# Nanobody loop changes at the interface with a Fic-like domain

The target is Filamentation induced by cAMP protein Fic-like C-terminal domain-containing protein, from the FCB group.

Target sequence: MNGSQSNTRQASDKYPTSSPFILSLILIIGGQQRSTKDLLVAMNLKDRENFMEKYLSPAIREGFIAMLYPDSLRHPRQKYLLTPKGLAIYNSKHEVPFSK

Starting nanobody, numbered sequentially along the chain: QVQLVESGGGSVQAGGSLRLSCAASGSTSSIKTMAWFRQAPGKGREGVAVISSSTYYSDAVKGRFTISQDNAKNTLYLQMNSLKPEDTAMYYCAATLIPLPPELAFREDLYQYWGQGTQVTVSS

All structures and binding outcomes here are computed predictions, not experimental measurements.

## CDR3 prolines and other loop positions

Candidate 1 makes S58R+I98L+E108P in the starting nanobody, the initial baseline. This puts a positive charge in CDR2, while in CDR3 it reshapes a hydrophobic side chain and trades an acid for proline. The baseline has no reliable placement on the target, so the contacts of its residues are unknown. The candidate ranks worse, and its changes are dropped. Its own placement is also uncertain, leaving no contacts to explain the loss.

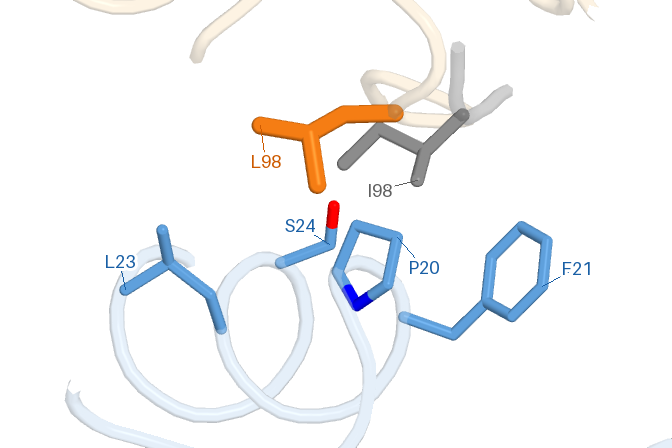
Binder change I98L near target P20, F21, L23 and S24, with the old binder overlaid on the new pose, the old side chain gray, the new one orange and target residues blue. The close-ups each come from a single predicted structure, whose polar contacts are dashed; the description keeps to bonds found in a majority of the models.

Candidate 2, P99R+P101G+D109P, removes two prolines from the binder's CDR3 and puts another in place of an aspartate. None of the three has a known partner. It ranks worse than the baseline and has no dependable pose. Proline restricts the backbone whereas glycine frees it, so redistributing stiffness may disturb the loop's shape.

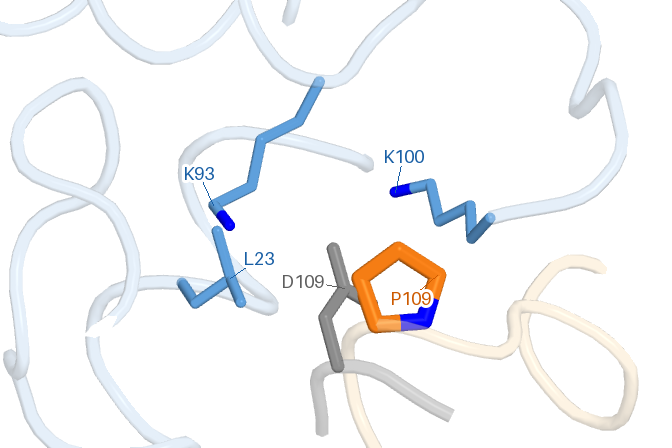
Binder change D109P, shown with target L23, K93 and K100.

In candidate 3, P101E+Q112N replaces a CDR3 proline with an acid and shortens an amide near the loop's end, both at sites with undefined contacts. The result ranks worse, with the interface still unresolved. Both candidates that remove binder P101 lose ground, which may reflect a use for its rigid ring, although neither tests it alone.

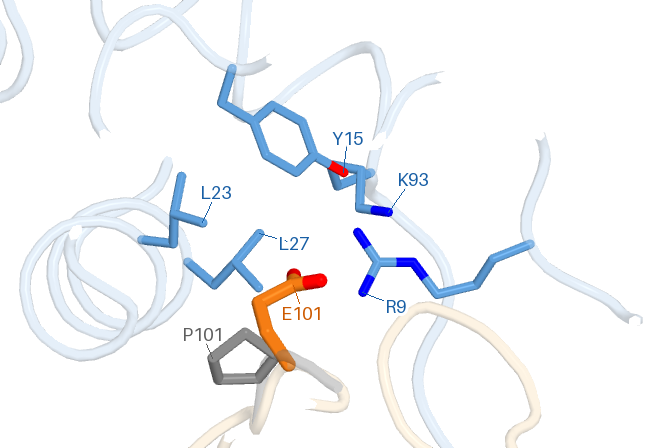
Binder change P101E with target R9, Y15, L23, L27 and K93, the old binder overlaid on the new pose.

## The flanks of CDR3

Candidate 4 carries L97F+L110E, making one binder leucine aromatic and another negatively charged. What either leucine touches in the baseline is unknown. This pair ranks worse and yields no trustworthy contacts. Glutamate is costly to bury without a polar partner, so lost hydrophobic character at position 110 is one possible cause.

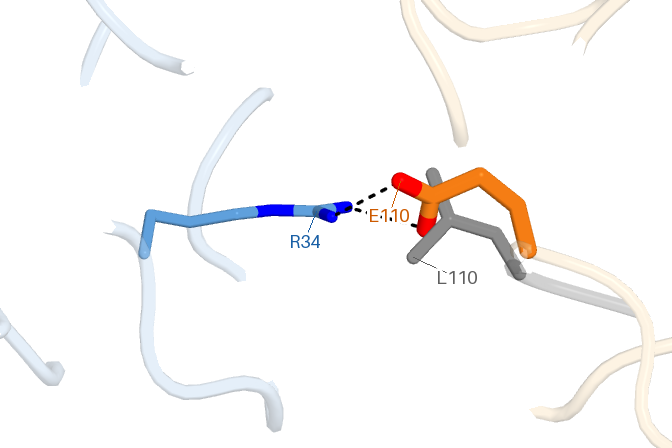
Binder change L110E with target R34, the old binder overlaid on the new pose.

With T96F+P99I, candidate 5 places a large ring at the base of CDR3 and a branched side chain where a proline stood. Neither original residue has an assigned contact. The candidate ranks worse. No convincing pose emerges, so crowding at the base and loosening of the loop are only conjectures.

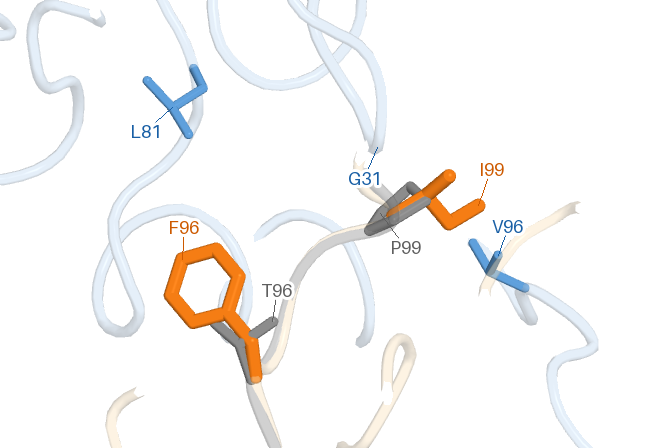
Binder changes P99I and T96F with target G31, L81 and V96, the old binder overlaid on the new pose.

Candidate 6, S53T+I98Y+L110P, adds a methyl group in CDR2 and replaces aliphatic residues on both flanks of CDR3, all without established partners. It ranks worse than the baseline, and its docking remains uncertain. Proline at binder position 110 removes both leucine's reach and a backbone hydrogen-bond donor, which could contribute.

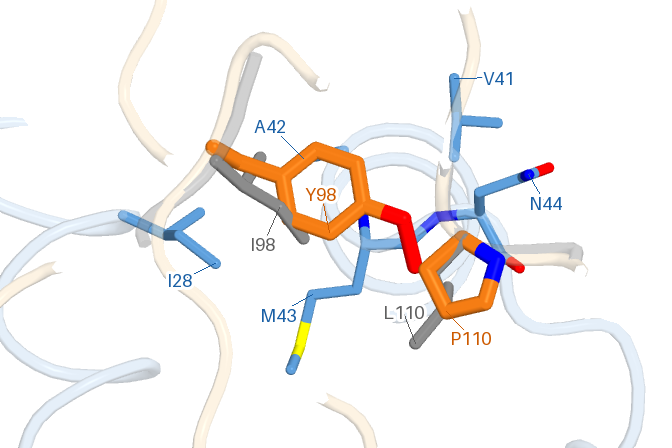
Binder changes I98Y and L110P with target I28, V41, A42, M43 and N44, the old binder overlaid on the new pose.

## CDR2, alone and with CDR3

Candidate 7 confines its changes to CDR2. Y56R+D59N makes this part of the binder more positive, replacing a tyrosine and an aspartate whose contacts are undetermined. The design ranks worse. Without a credible pose, the effect of losing an aromatic ring cannot be told apart from that of shifting the charge.

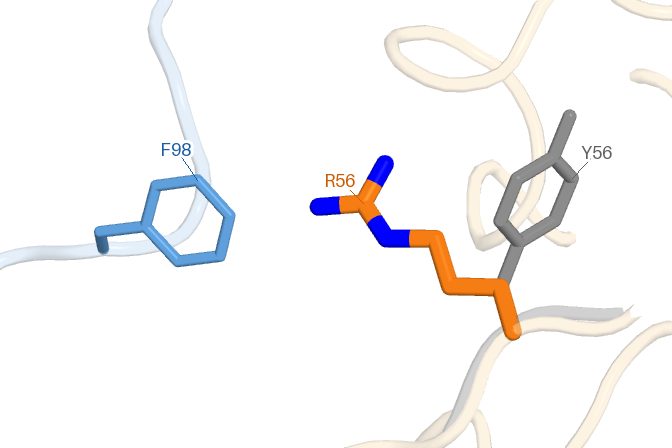
Binder change Y56R with target F98, the old binder overlaid on the new pose.

In candidate 8, S53L+L97I+D109N exchanges a small CDR2 hydroxyl for a hydrophobic group, moves a side-chain branch in CDR3 and neutralizes an acid there. The old residues have no known contacts. This combination ranks worse and is not placed with any certainty. The binder may miss the hydroxyl or the negative charge, but the effects are not separated.

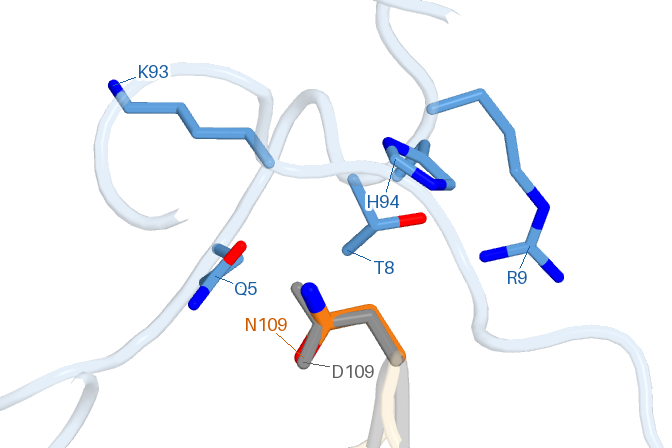
Binder change D109N with target Q5, T8, R9, K93 and H94, the old binder overlaid on the new pose.

## Around the CDR3 leucines

Candidate 9, L104Y+L110Y, turns two CDR3 leucines with unassigned partners into tyrosines. It ranks worse, and the new rings have no reliable contacts. Tyrosine is longer, flatter and more polar than leucine, so one or both sites may depend on shape more than on bulk.

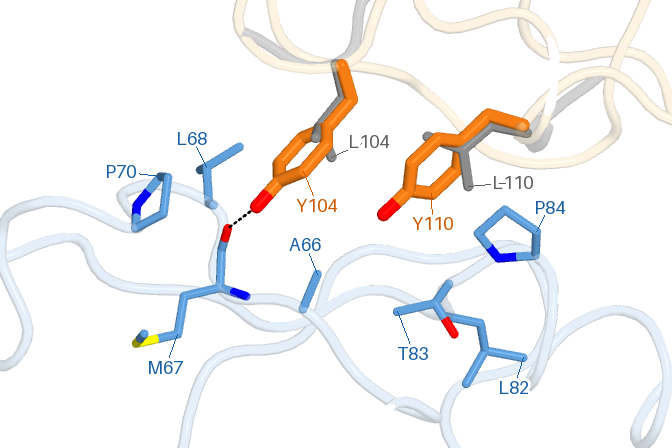
Binder changes L110Y and L104Y with target A66, M67, L68, P70, L82, T83 and P84, the old binder overlaid on the new pose.

Candidate 10 trims side chains instead. I98V+L104S shortens the binder's isoleucine by one carbon and reduces the leucine to a small polar residue, again with no baseline contacts to consult. The trimmed design ranks worse and its pose stays ambiguous. A plausible cost is that CDR3 has less nonpolar surface to bury.

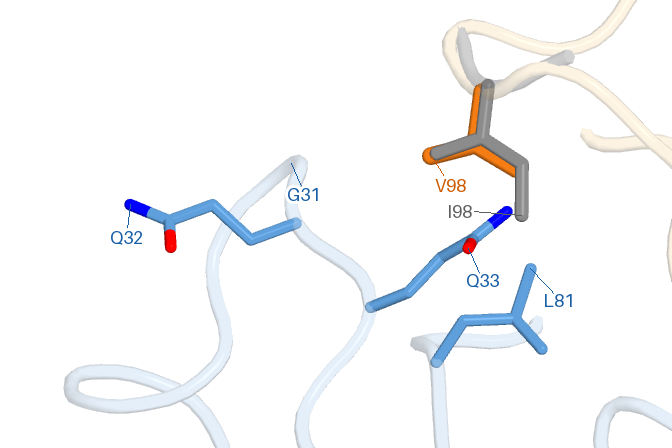
Binder change I98V with target G31, Q32, Q33 and L81, the old binder overlaid on the new pose.

P101K+L110V gives candidate 11 a flexible cation in place of a CDR3 proline and a shorter residue in place of leucine. Neither old residue can be located against the target. The candidate ranks worse, with no firm placement of its own. Glycine, glutamate and lysine at binder position 101 all accompany losses, which suggests that removing proline matters more than the charge introduced, though other changes are always present.

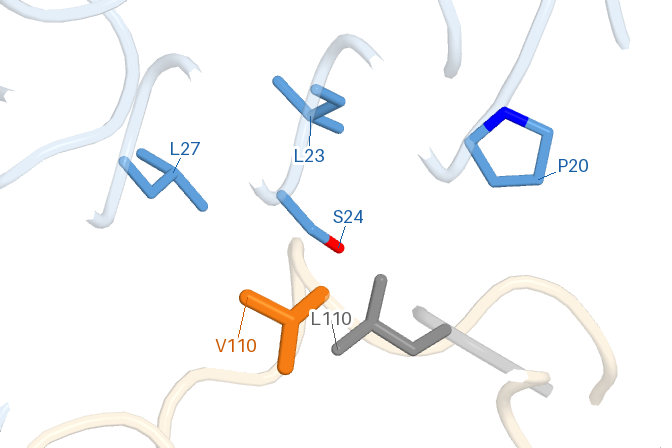
Binder change L110V, shown with target P20, L23, S24 and L27.

Candidate 12 combines a CDR2 amide with a small, hydroxyl-bearing CDR3 residue through S53N+L104T. The partners of the original serine and leucine are undefined. It ranks worse than the baseline. Its pose is too uncertain to explain why, but threonine, like serine and tyrosine, brings polarity to a binder position that may favor leucine.

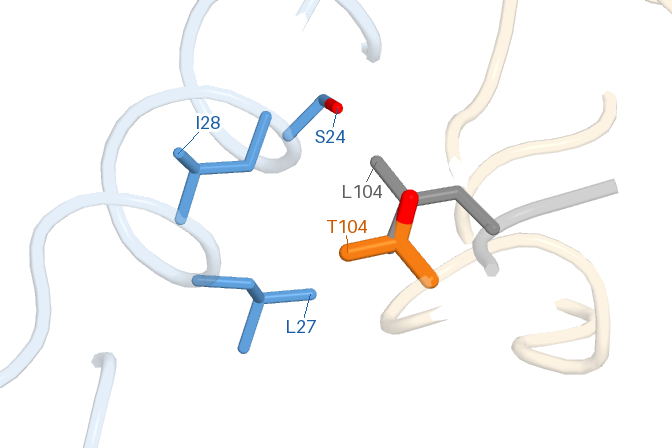
Binder change L104T, shown with target S24, L27 and I28.

## The start and middle of CDR3

Candidate 13, P99I+E103F, makes CDR3 more hydrophobic at the expense of a proline and a glutamate, neither with identifiable contacts. This design ranks worse and gives no secure pose. Extra hydrophobicity appears insufficient by itself. P99I is shared with candidate 5, so the proline may be useful, but each time a new phenylalanine confounds the comparison.

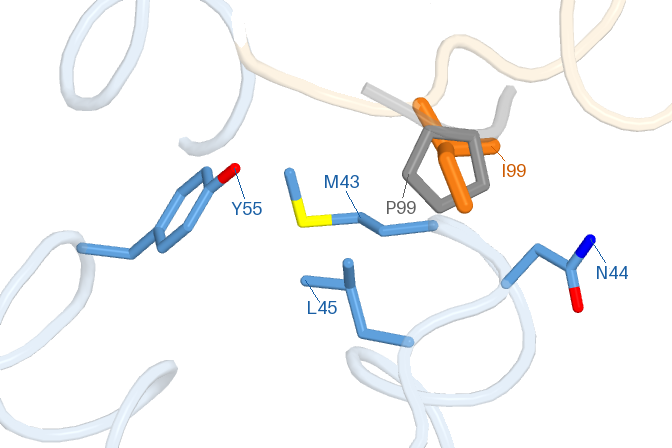
Binder change P99I, shown with target M43, N44, L45 and Y55.

In candidate 14, T96S+L97F+L104I changes the size or branching of three CDR3 residues while broadly preserving their polarity. Their baseline contacts are unknown. The candidate ranks worse, and the starting nanobody remains the baseline. No dependable interface accounts for the result, although it suggests that the loop is sensitive even to conservative changes.

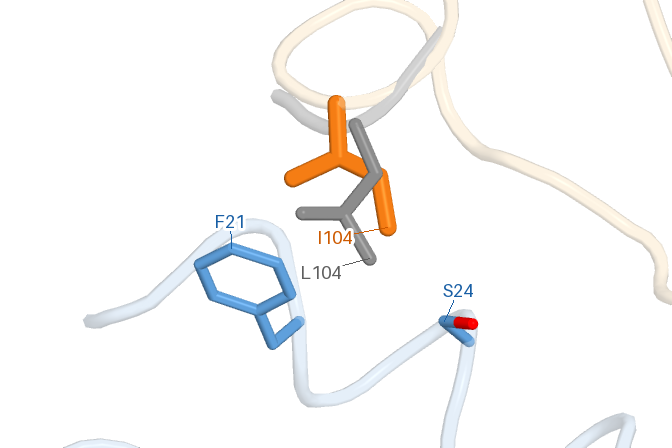
Binder change L104I with target F21 and S24, the old binder overlaid on the new pose.

Candidate 15 carries I98L+P102R+R107Y, which moves a side-chain branch, replaces a mid-loop proline with arginine and exchanges an arginine for tyrosine. None of the old CDR3 residues has a known partner. The candidate ranks far better and becomes the baseline, with all three changes carried forward.

The binder now has a defined pose. Its L98 rests against target P20 and F21, and its Y107 lies against target L27, while its R102 makes no consistent contact. Tyrosine plausibly suits that nonpolar helical surface better than a charged arginine does. P102R could act indirectly, by allowing the loop a different bend. No single change can take the credit, and I98L also appears in candidate 1, so it does not guarantee a gain.

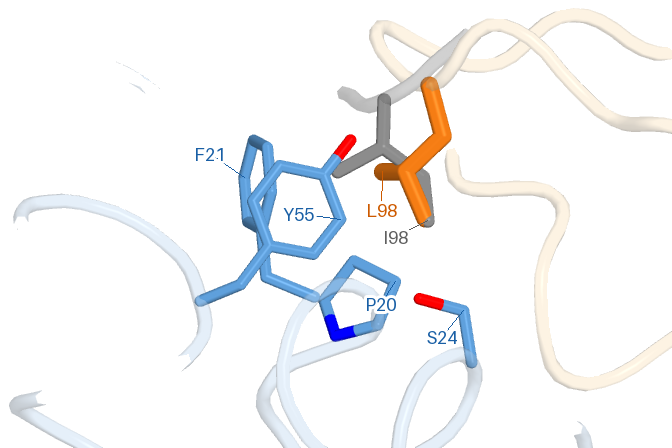
Binder change I98L, shown with target P20, F21, S24 and Y55.

Candidate 16 applies L97T+L98M to the new baseline, in which binder L97 has no persistent contact with the target and binder L98 meets target P20 and F21. It ranks better, and both changes are kept.

The pose shifts. Binder T97 just grazes target F21, while binder M98 retains the contacts with target P20 and F21 and also reaches Y55. Methionine's longer, unbranched side chain and polarizable sulfur may fit these aromatic residues better. Threonine may also spare the binder an unused hydrophobic group. Because the changes arrive together and the pose moves, their contributions cannot be separated.

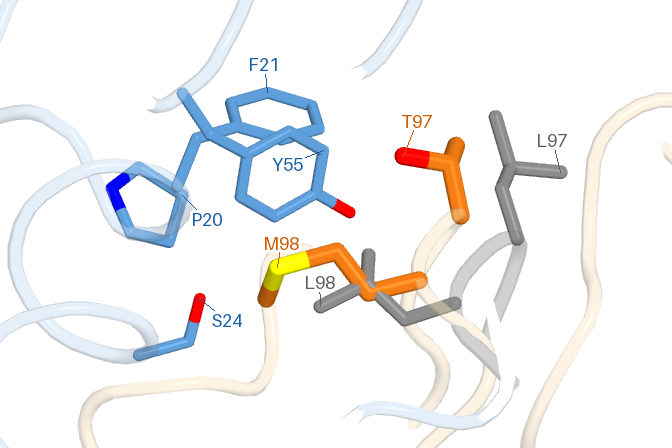
Binder changes L98M and L97T, shown with target P20, F21, S24 and Y55.

## The interface as a whole

Candidate 16 is the best design overall. It differs from the start by L97T+I98M+P102R+R107Y, ranks far better than that sequence and has a confidently predicted interface.

Final sequence: QVQLVESGGGSVQAGGSLRLSCAASGSTSSIKTMAWFRQAPGKGREGVAVISSSTYYSDAVKGRFTISQDNAKNTLYLQMNSLKPEDTAMYYCAATTMPLPRELAFYEDLYQYWGQGTQVTVSS

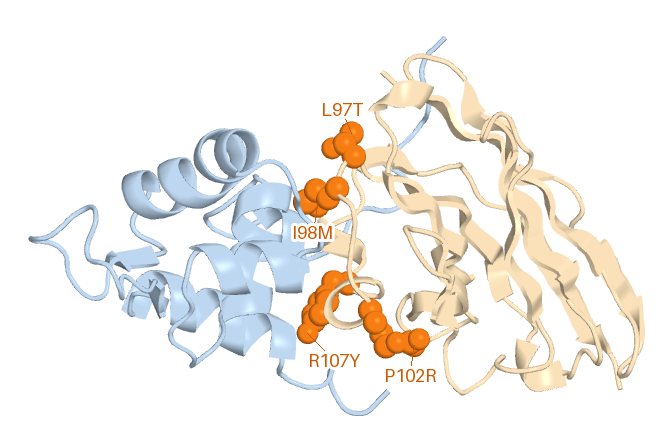
The whole final complex, with the target pale blue, the binder pale orange and side chains that differ from the start as orange spheres.

The predictions favor a CDR3 that covers the target's largely nonpolar helical face from P20 to I28. At binder position 98, they favor a flexible hydrophobic side chain, with methionine reaching target P20, F21 and Y55. At position 107, tyrosine offers both a ring, which lies against target L27 and H94, and a hydrogen bond to H94. Binder positions 97 and 102 make little or no direct contact and accommodate threonine and arginine.

Much of the modelled interface comes from residues present at the start. Binder L104 covers target S24, L27 and I28, and binder L110 sits against target P20, L23, S24 and L27. The binder's P99, P101 and Q112 meet the target's L45, M43 and P20, respectively. Polar contacts complete the site: binder S53 forms a hydrogen bond with target N44, and binder D109 forms a salt bridge with target K93.

The predictions therefore favor keeping leucines at binder positions 104 and 110, prolines at 99 and 101, a small hydrogen-bonding residue at 53 and an acid at 109. They disfavor designs that reshape those leucines or make them polar, replace those prolines, enlarge the serine or remove the acid's charge. Every candidate altering one of these positions ranks worse, but always with other changes present and without a reliable pose, so each individual preference remains an inference.